Interviewer: How does a nanobody grip helices that mix exposed hydrophobic side chains with charged ones? It has to cover the former without stranding the latter away from water. Our target is a winged helix-turn-helix transcriptional regulator from the Terrabacteria group.

Target: MASDPFKALGDPHRRAIVELLGKGPRSVQEIADDLPISRPAVSRHLRLLKSARLVIDESKGARRLYQLHGAGVEAAQKYLDEVWGEAAARFRLLAENTKPARRKR

Starting nanobody, numbered sequentially along its chain: QGQLVESGGGLVQPGGSLRLSCADAGDNFSDAFMAWYRQAPGKERELVARILLSIFIRYADFVKGRFTISRDNAKSTLYLQMNSLKPEDTAMYYCARGPLSSRGLIYWGQGTRVTVSA

Structure prediction before any mutation:
């Protein structure tokens, strides 16, 4: 398996790129036009997202378009379900959220 | 240091709609793994919906397209739009915030009550 997809999503710019691609395929330039980072930085982030199997690219005519990788997104969702999908925990309300009654760990 | 504050609950007739809100005063809201859970009297807390970013969304089977989870990162607010409400949706609804990994703490709000009365 490539690198941990949630580790790849640790960077706020990479998260922004993934959100843009959730709206449809985009070129490097289109991504750069919508984000406050340079085109070379976008290219570097896309390379890291590809190595984490979260995005793929395809040629469409003279353009190279990036899009979310369906299987990779599905794998990340499955991992998320494992983190949160454990047995029911008895709920105890806290006035402050800094001392929760208990996680399922 | 997040404090989660739910609102938008209330009494509604079957078939009605409600929009729940959860204000999160914590840091890095856009990074947060957020969810709605519910608990009916005498029952275990159960997942309703969860979201990470705008694309990693999952709903419990009983939702069947009736509810929509969303987030507004600019307002640090999580939403649950509930349509076609049924009496069995009657419960306390809780907002939850958790880490991106199996390590760390899940933070819960105080809940907002939803009553669907025939």
């Amino acid at each position: 398996m490539a690198s941990d997809p949630f580790k790849a999503l640790g960077d706020p710019h990479r998260r922004a790129i993934v959100e843009l691609l959730g709206k449809g395929p985009r070129s490097v330039q289109e991504i750069a036009d919508d984000l406050p980072i340079s085109r070379p930085a976008v290219s570097r982030h896309l390379r890291l997202l590809k190595s984490a199997r979260l995005v793929i690219d395809e040629s469409k005519g003279a353009r190279r378009l990036y899009q979310l990788h369906g299987a990779g997104v599905e794998a990340a969702q499955k991992y998320l379900d494992e983190v949160w999908g454990e047995a029911a925990a008895r709920f105890r309300l806290l006035a402050e959220n800094t001392k929760p009654a208990r996680r399922k760990r | 240091q997040g404090q989660l504050v739910e609102s938008g609950g209330g009494l509604v007739q079957p078939g009605g709609s409600l929009r729940l809100s959860c204000a999160d005063a914590g840091d890095n809201f856009s990074d947060a793994f957020m969810a709605w859970y519910r608990q009916a009297p005498g029952k275990e807390r159960e997942l309703v919906a969860r979201i990470l970013l705008s694309i990693f969304i999952r709903y419990a089977d009983f939702v069947k397209g009736r509810f929509t989870i969303s987030r507004d990162n600019a307002k640090s607010t999580l939403y649950l739009q509930m349509n076609s409400l049924k009496p069995e949706d009657t419960a306390m609804y809780y907002c939850a915030r958790g880490p991106l990994s199996s390590r760390g703490l899940i933070y819960w709000g105080q809940g907002t009550r939803v009553t669907v009365s025939a």

Designer: All structures and outcomes here come from comparing computed models, not from measurement. Each variant is judged against the template, the best design so far.

Interviewer: The binder's Phe33, in CDR1, touches target Leu80 and Trp84. Its Phe56, in CDR2, meets target Leu9, Val73, Ala76 and Gln77. What's the verdict on Phe33Met with Phe56Tyr?

Designer: Unfavorable: weaker predicted binding, with no reliable placement. A hydroxyl may suit that largely nonpolar pocket poorly, but either swap could be responsible.

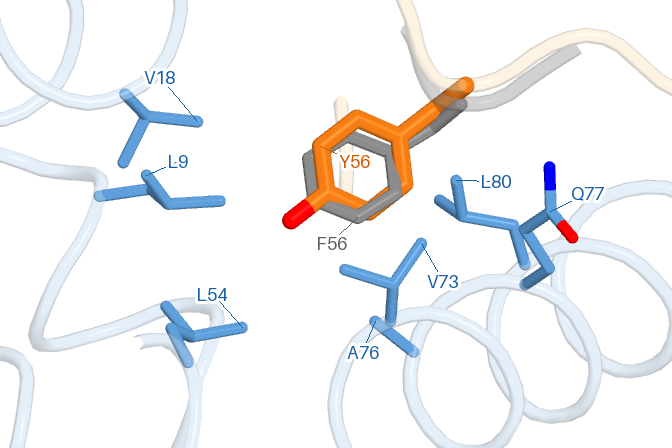
Phe56Tyr near target Leu9, Val73, Ala76 and Gln77, with the old side chain gray, the new orange and target residues blue. Dashes in these pictures mark polar contacts in a single prediction; the text goes by what most predictions agree on, which may be fewer bonds.

Interviewer: In CDR3, Ser101 grazes target Val83 and Gly104 has no lasting contact. How would Ser101Ile with Gly104Trp fare?

Designer: Likely on par, so the template stays. The binder shifts, with Ile101 brushing target Phe6 and Trp104 target Arg90, probably too lightly to matter.

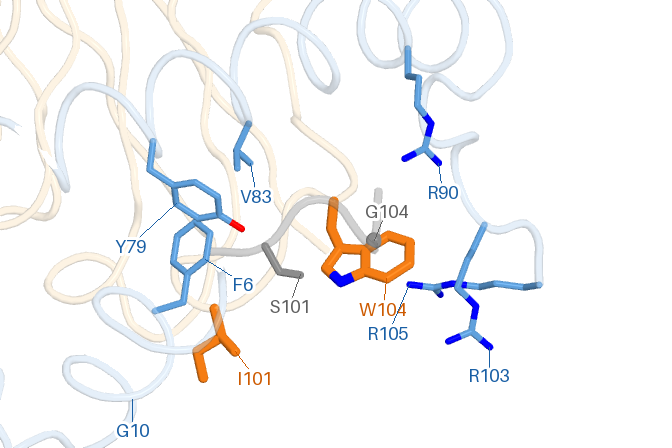
Ser101Ile and Gly104Trp with target Phe6, Val83 and Arg90.

Interviewer: What's the outcome of Phe56Tyr in that same pocket, now with Tyr107Thr at a CDR3 position lacking stable contact?

Designer: A predicted reduction, again without a dependable pose. Suspicion falls on the shared tyrosine at 56, though neither variant isolates it.

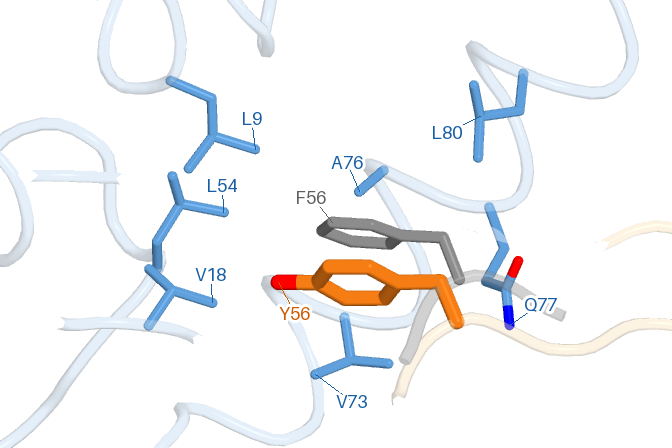
Phe56Tyr amid target Leu9, Val73, Ala76 and Gln77.

Interviewer: What's the verdict on Phe33Ile alone, replacing the ring against target Leu80 and Trp84?

Designer: Favorable: stronger predicted binding, and this becomes the template. Ile33 keeps only Trp84, while binder Leu52 leaves target Leu80 and binder Arg58 loses its packing against target Asp81. Those losses don't explain the gain; perhaps the smaller side chain lets the shifted binder settle better.

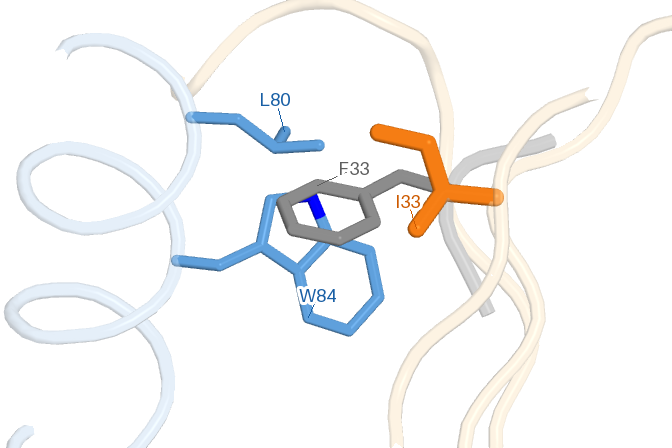
Phe33Ile beside target Leu80 and Trp84.

Interviewer: Binder Ala35 skims target Trp84, while Arg50 lies against target Leu80 and Trp84 and forms a salt bridge with Asp81. How would Ala35Leu with Arg50Asn fare?

Designer: Likely worse than the template. The pose moves, Leu35 finds no steady partner, and Asn50 hydrogen-bonds to target Gln77 and Asp81. Those bonds may not replace arginine's charge and long packing surface.

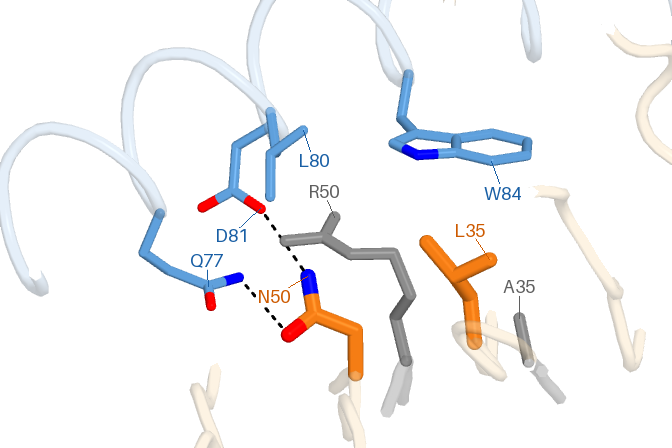
Ala35Leu and Arg50Asn with target Gln77, Leu80, Asp81 and Trp84.

Interviewer: Binder Ile55 now touches target Leu68, and Ile106 in CDR3 touches target Trp84 and Phe91. What comes of Ile55Phe with Ile106Phe?

Designer: A reduction in modelled binding. Phe55 adds target Val18, but Phe106 holds only Trp84. The pose shifts, suggesting that one or both rings fit awkwardly.

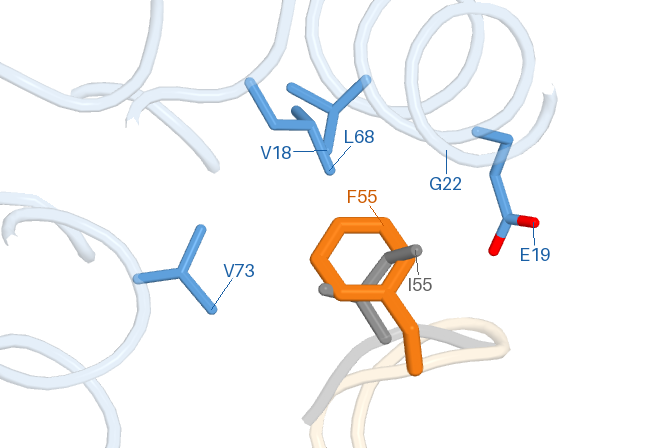
Ile55Phe near target Val18 and Leu68.

Interviewer: Binder Ser54 hydrogen-bonds to target Glu19 through backbone and side chain. What's the verdict on Ser54His, with Ile55His at the Leu68 contact?

Designer: Indifferent: no real predicted change, and neither is kept. Both histidines hydrogen-bond to Glu19, and His55 meets target Gly22. Binder Phe56 trades target Gln77 for Val18 and Leu54. Gains and losses plausibly cancel.

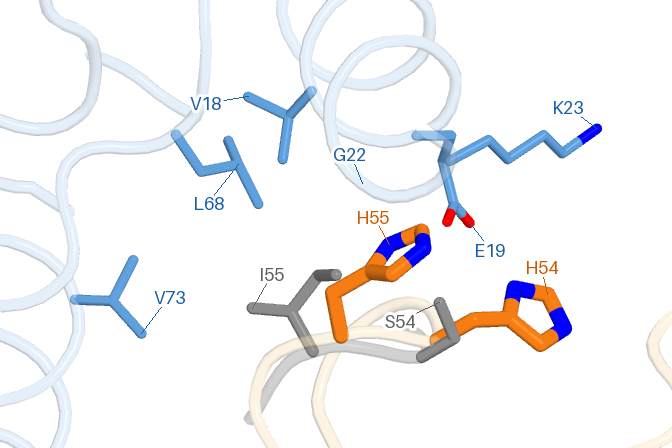
Ser54His and Ile55His with target Glu19, Gly22 and Leu68.

Interviewer: With Ser54 holding target Glu19 and binder Arg58 pairing with target Asp81, how would Ser54Asn plus Arg58Ser fare?

Designer: Likely worse. The binder repositions and Asn54 lets go of Glu19. Ser58 hydrogen-bonds to Asp81 but cannot offset its charge. Either loss could account for the decline.

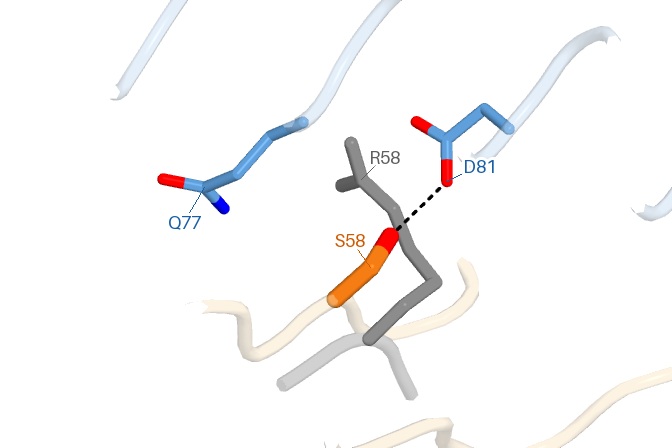
Arg58Ser beside target Gln77 and Asp81.

Interviewer: Gly98 in CDR3 just reaches target Trp84. What's the outcome of Gly98Val?

Designer: A large predicted reduction, leaving no trustworthy pose. The loop may need glycine's unusual backbone angles, or lack room for a side chain.

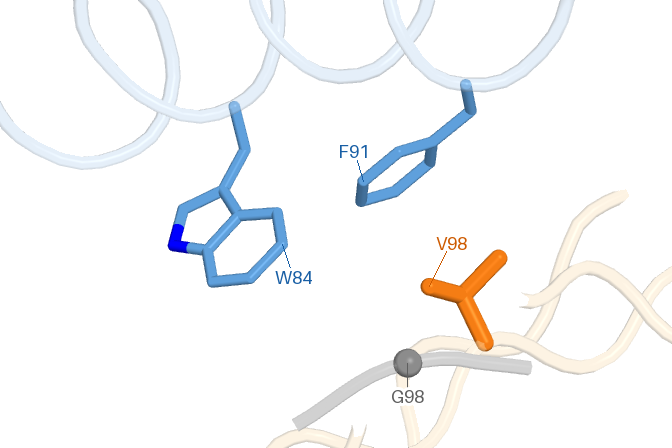
Gly98Val with target Trp84 and Phe91.

Interviewer: Binder Ile33 also rests against target Trp84. What's the verdict on Ile33Trp with Gly98Glu?

Designer: Very unfavorable: far weaker predicted binding, with placement uncertain. Losing glycine again may be enough, though tryptophan could add crowding.

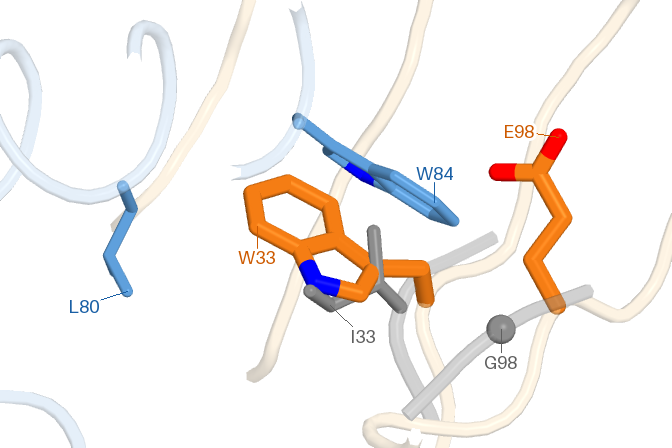
Ile33Trp and Gly98Glu near target Leu80 and Trp84.

Interviewer: How would the binder fare with Ile33Leu and Ile55Val, at its contacts with target Trp84 and Leu68 respectively?

Designer: Likely better, and both enter the template. In an adjusted pose, Leu33 reaches target Leu80 and Trp84, and Val55 nestles among target Val18, Leu68 and Val73. Binder Pro99 gains target Val83 and a backbone hydrogen bond to Trp84, while binder Leu100 meets target Phe6. Together, these small shape changes seem to seat CDR3 better.

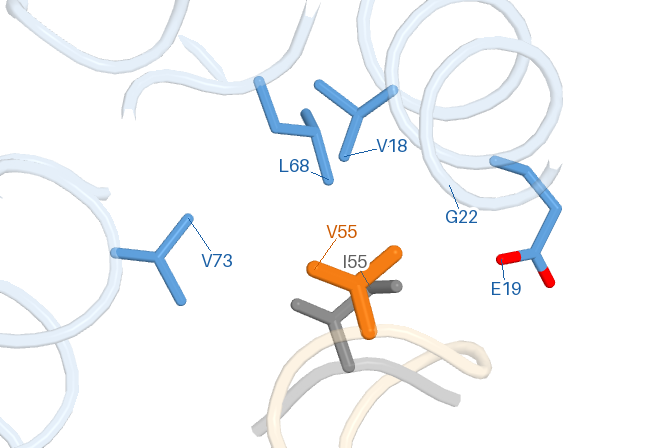
Ile55Val among target Val18, Leu68 and Val73.

Interviewer: Binder Arg58 now pairs with target Glu74 and Asp81 and touches Gln77. In CDR3, Ser102 makes a backbone hydrogen bond to target Arg90. What comes of Arg58Thr with Ser102Asn?

Designer: A predicted reduction. Thr58 hardly reaches Gln77 and Asp81, and Asn102 rests on target Val83. Binder Arg50 loses a hydrogen bond to Gln77, and Pro99 its packing against target Trp84. The missing salt bridges are a plausible cause.

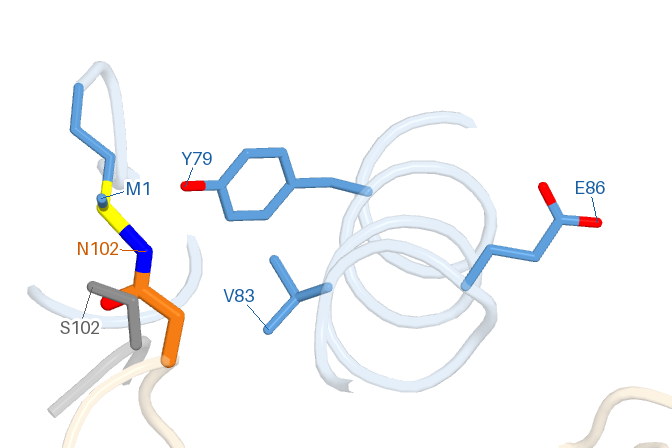
Ser102Asn near target Tyr79, Val83 and Glu86.

Interviewer: Asp31 in CDR1 lies against target Arg15 in a salt bridge. What's the verdict on Asp31Glu?

Designer: Indifferent: no real computed change, so aspartate stays. Glutamate makes the same contacts, suggesting that either length fits.

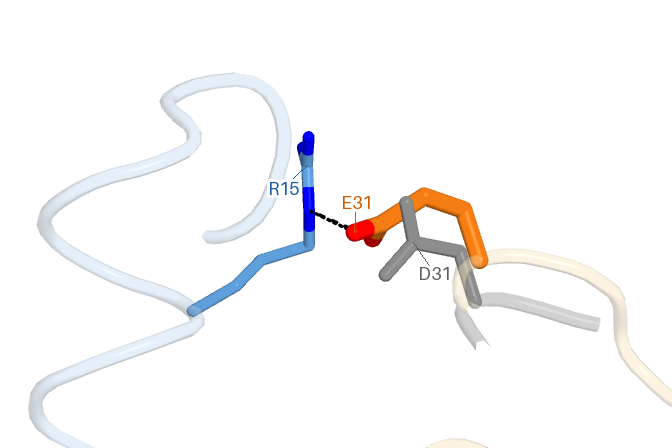
Asp31Glu beside target Arg15.

Interviewer: Binder Leu52 and Leu100 both touch target Phe6. How would Leu52Phe with Leu100Tyr fare?

Designer: Likely better than the template, which takes both swaps. Each ring contacts Phe6, and Tyr100 adds a backbone hydrogen bond to target Tyr79. Aromatic clustering may help, though the credit belongs to the pair.

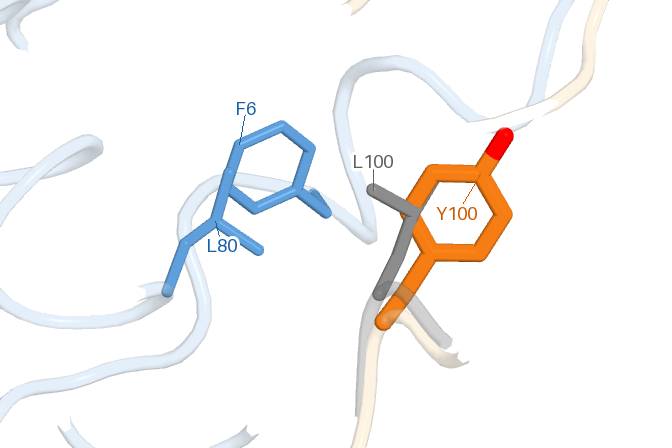
Leu100Tyr with target Phe6 and Leu80.

Interviewer: Binder Asp31 still pairs with target Arg15, and Ser102 bonds to target Arg90. What's the outcome of Asp31Gln with Ser102His?

Designer: No meaningful predicted shift, so the template stands. Gln31 hydrogen-bonds to Arg15, while His102 lies along target Tyr79 and Val83 and hydrogen-bonds to Glu86. These contacts may offset the lost salt bridge, or that bridge may contribute little.

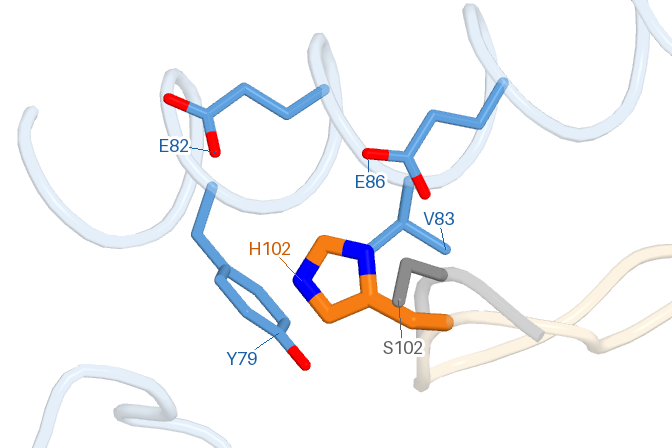
Ser102His with target Tyr79, Val83 and Glu86.

Interviewer: Binder Ile106 now sits against target Trp84, Ala87 and Ala88. What's the verdict on Ile106Thr?

Designer: Strongly unfavorable: much weaker predicted binding. The pose changes and Thr106 meets target Phe91 instead. In the framework, Glu44 loses its salt bridge to target Arg92, and Arg45 leaves Phe91. A smaller, polar side chain probably cannot cover this hydrophobic patch.

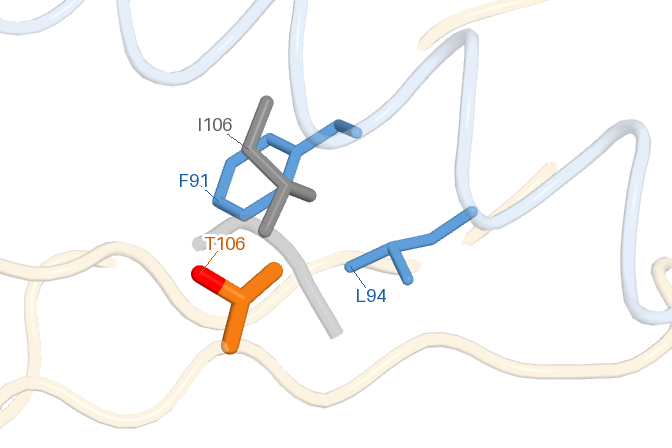
Ile106Thr near target Phe91 and Leu94, with the old binder laid onto the new pose.

Interviewer: Which design is best overall?

Designer: The one carrying Phe33Leu, Leu52Phe, Ile55Val and Leu100Tyr, predicted to bind far better than the start.

Its sequence: QGQLVESGGGLVQPGGSLRLSCADAGDNFSDALMAWYRQAPGKERELVARIFLSVFIRYADFVKGRFTISRDNAKSTLYLQMNSLKPEDTAMYYCARGPYSSRGLIYWGQGTRVTVSA

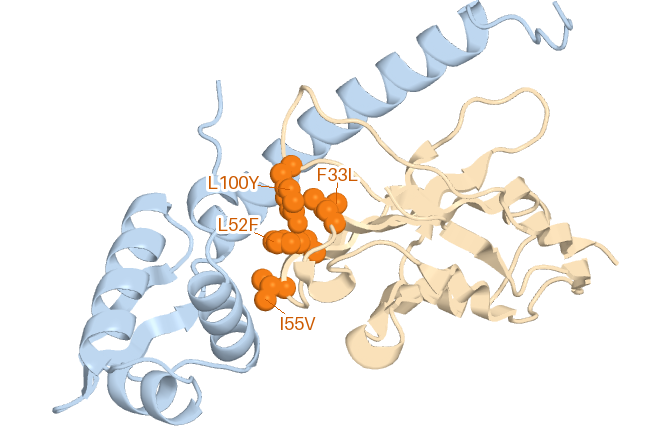
The whole final complex, with the target pale blue, the binder pale orange and side chains differing from the start as orange spheres.

Interviewer: So what does this target want from a binder?

Designer: The predictions favor closely fitted hydrophobic contacts. Around target Trp84, that means Leu33 and Ile106, with glycine kept at 98. Target Phe6 suits the aromatic pair Phe52 and Tyr100, while the patch around target Val73 suits compact Val55 and Phe56.

They also favor keeping the polar partners: Arg50 and Arg58 for target Asp81, with Arg58 also reaching Glu74, and a hydrogen-bond donor such as Ser54 for target Glu19. Binder position 31 is more forgiving.

The clearest things to avoid are bulk at 98 and a small polar residue at 106. On the less certain evidence of paired swaps, the predictions also discourage tyrosine at 56, phenylalanines at both 55 and 106, and short neutral replacements for either arginine.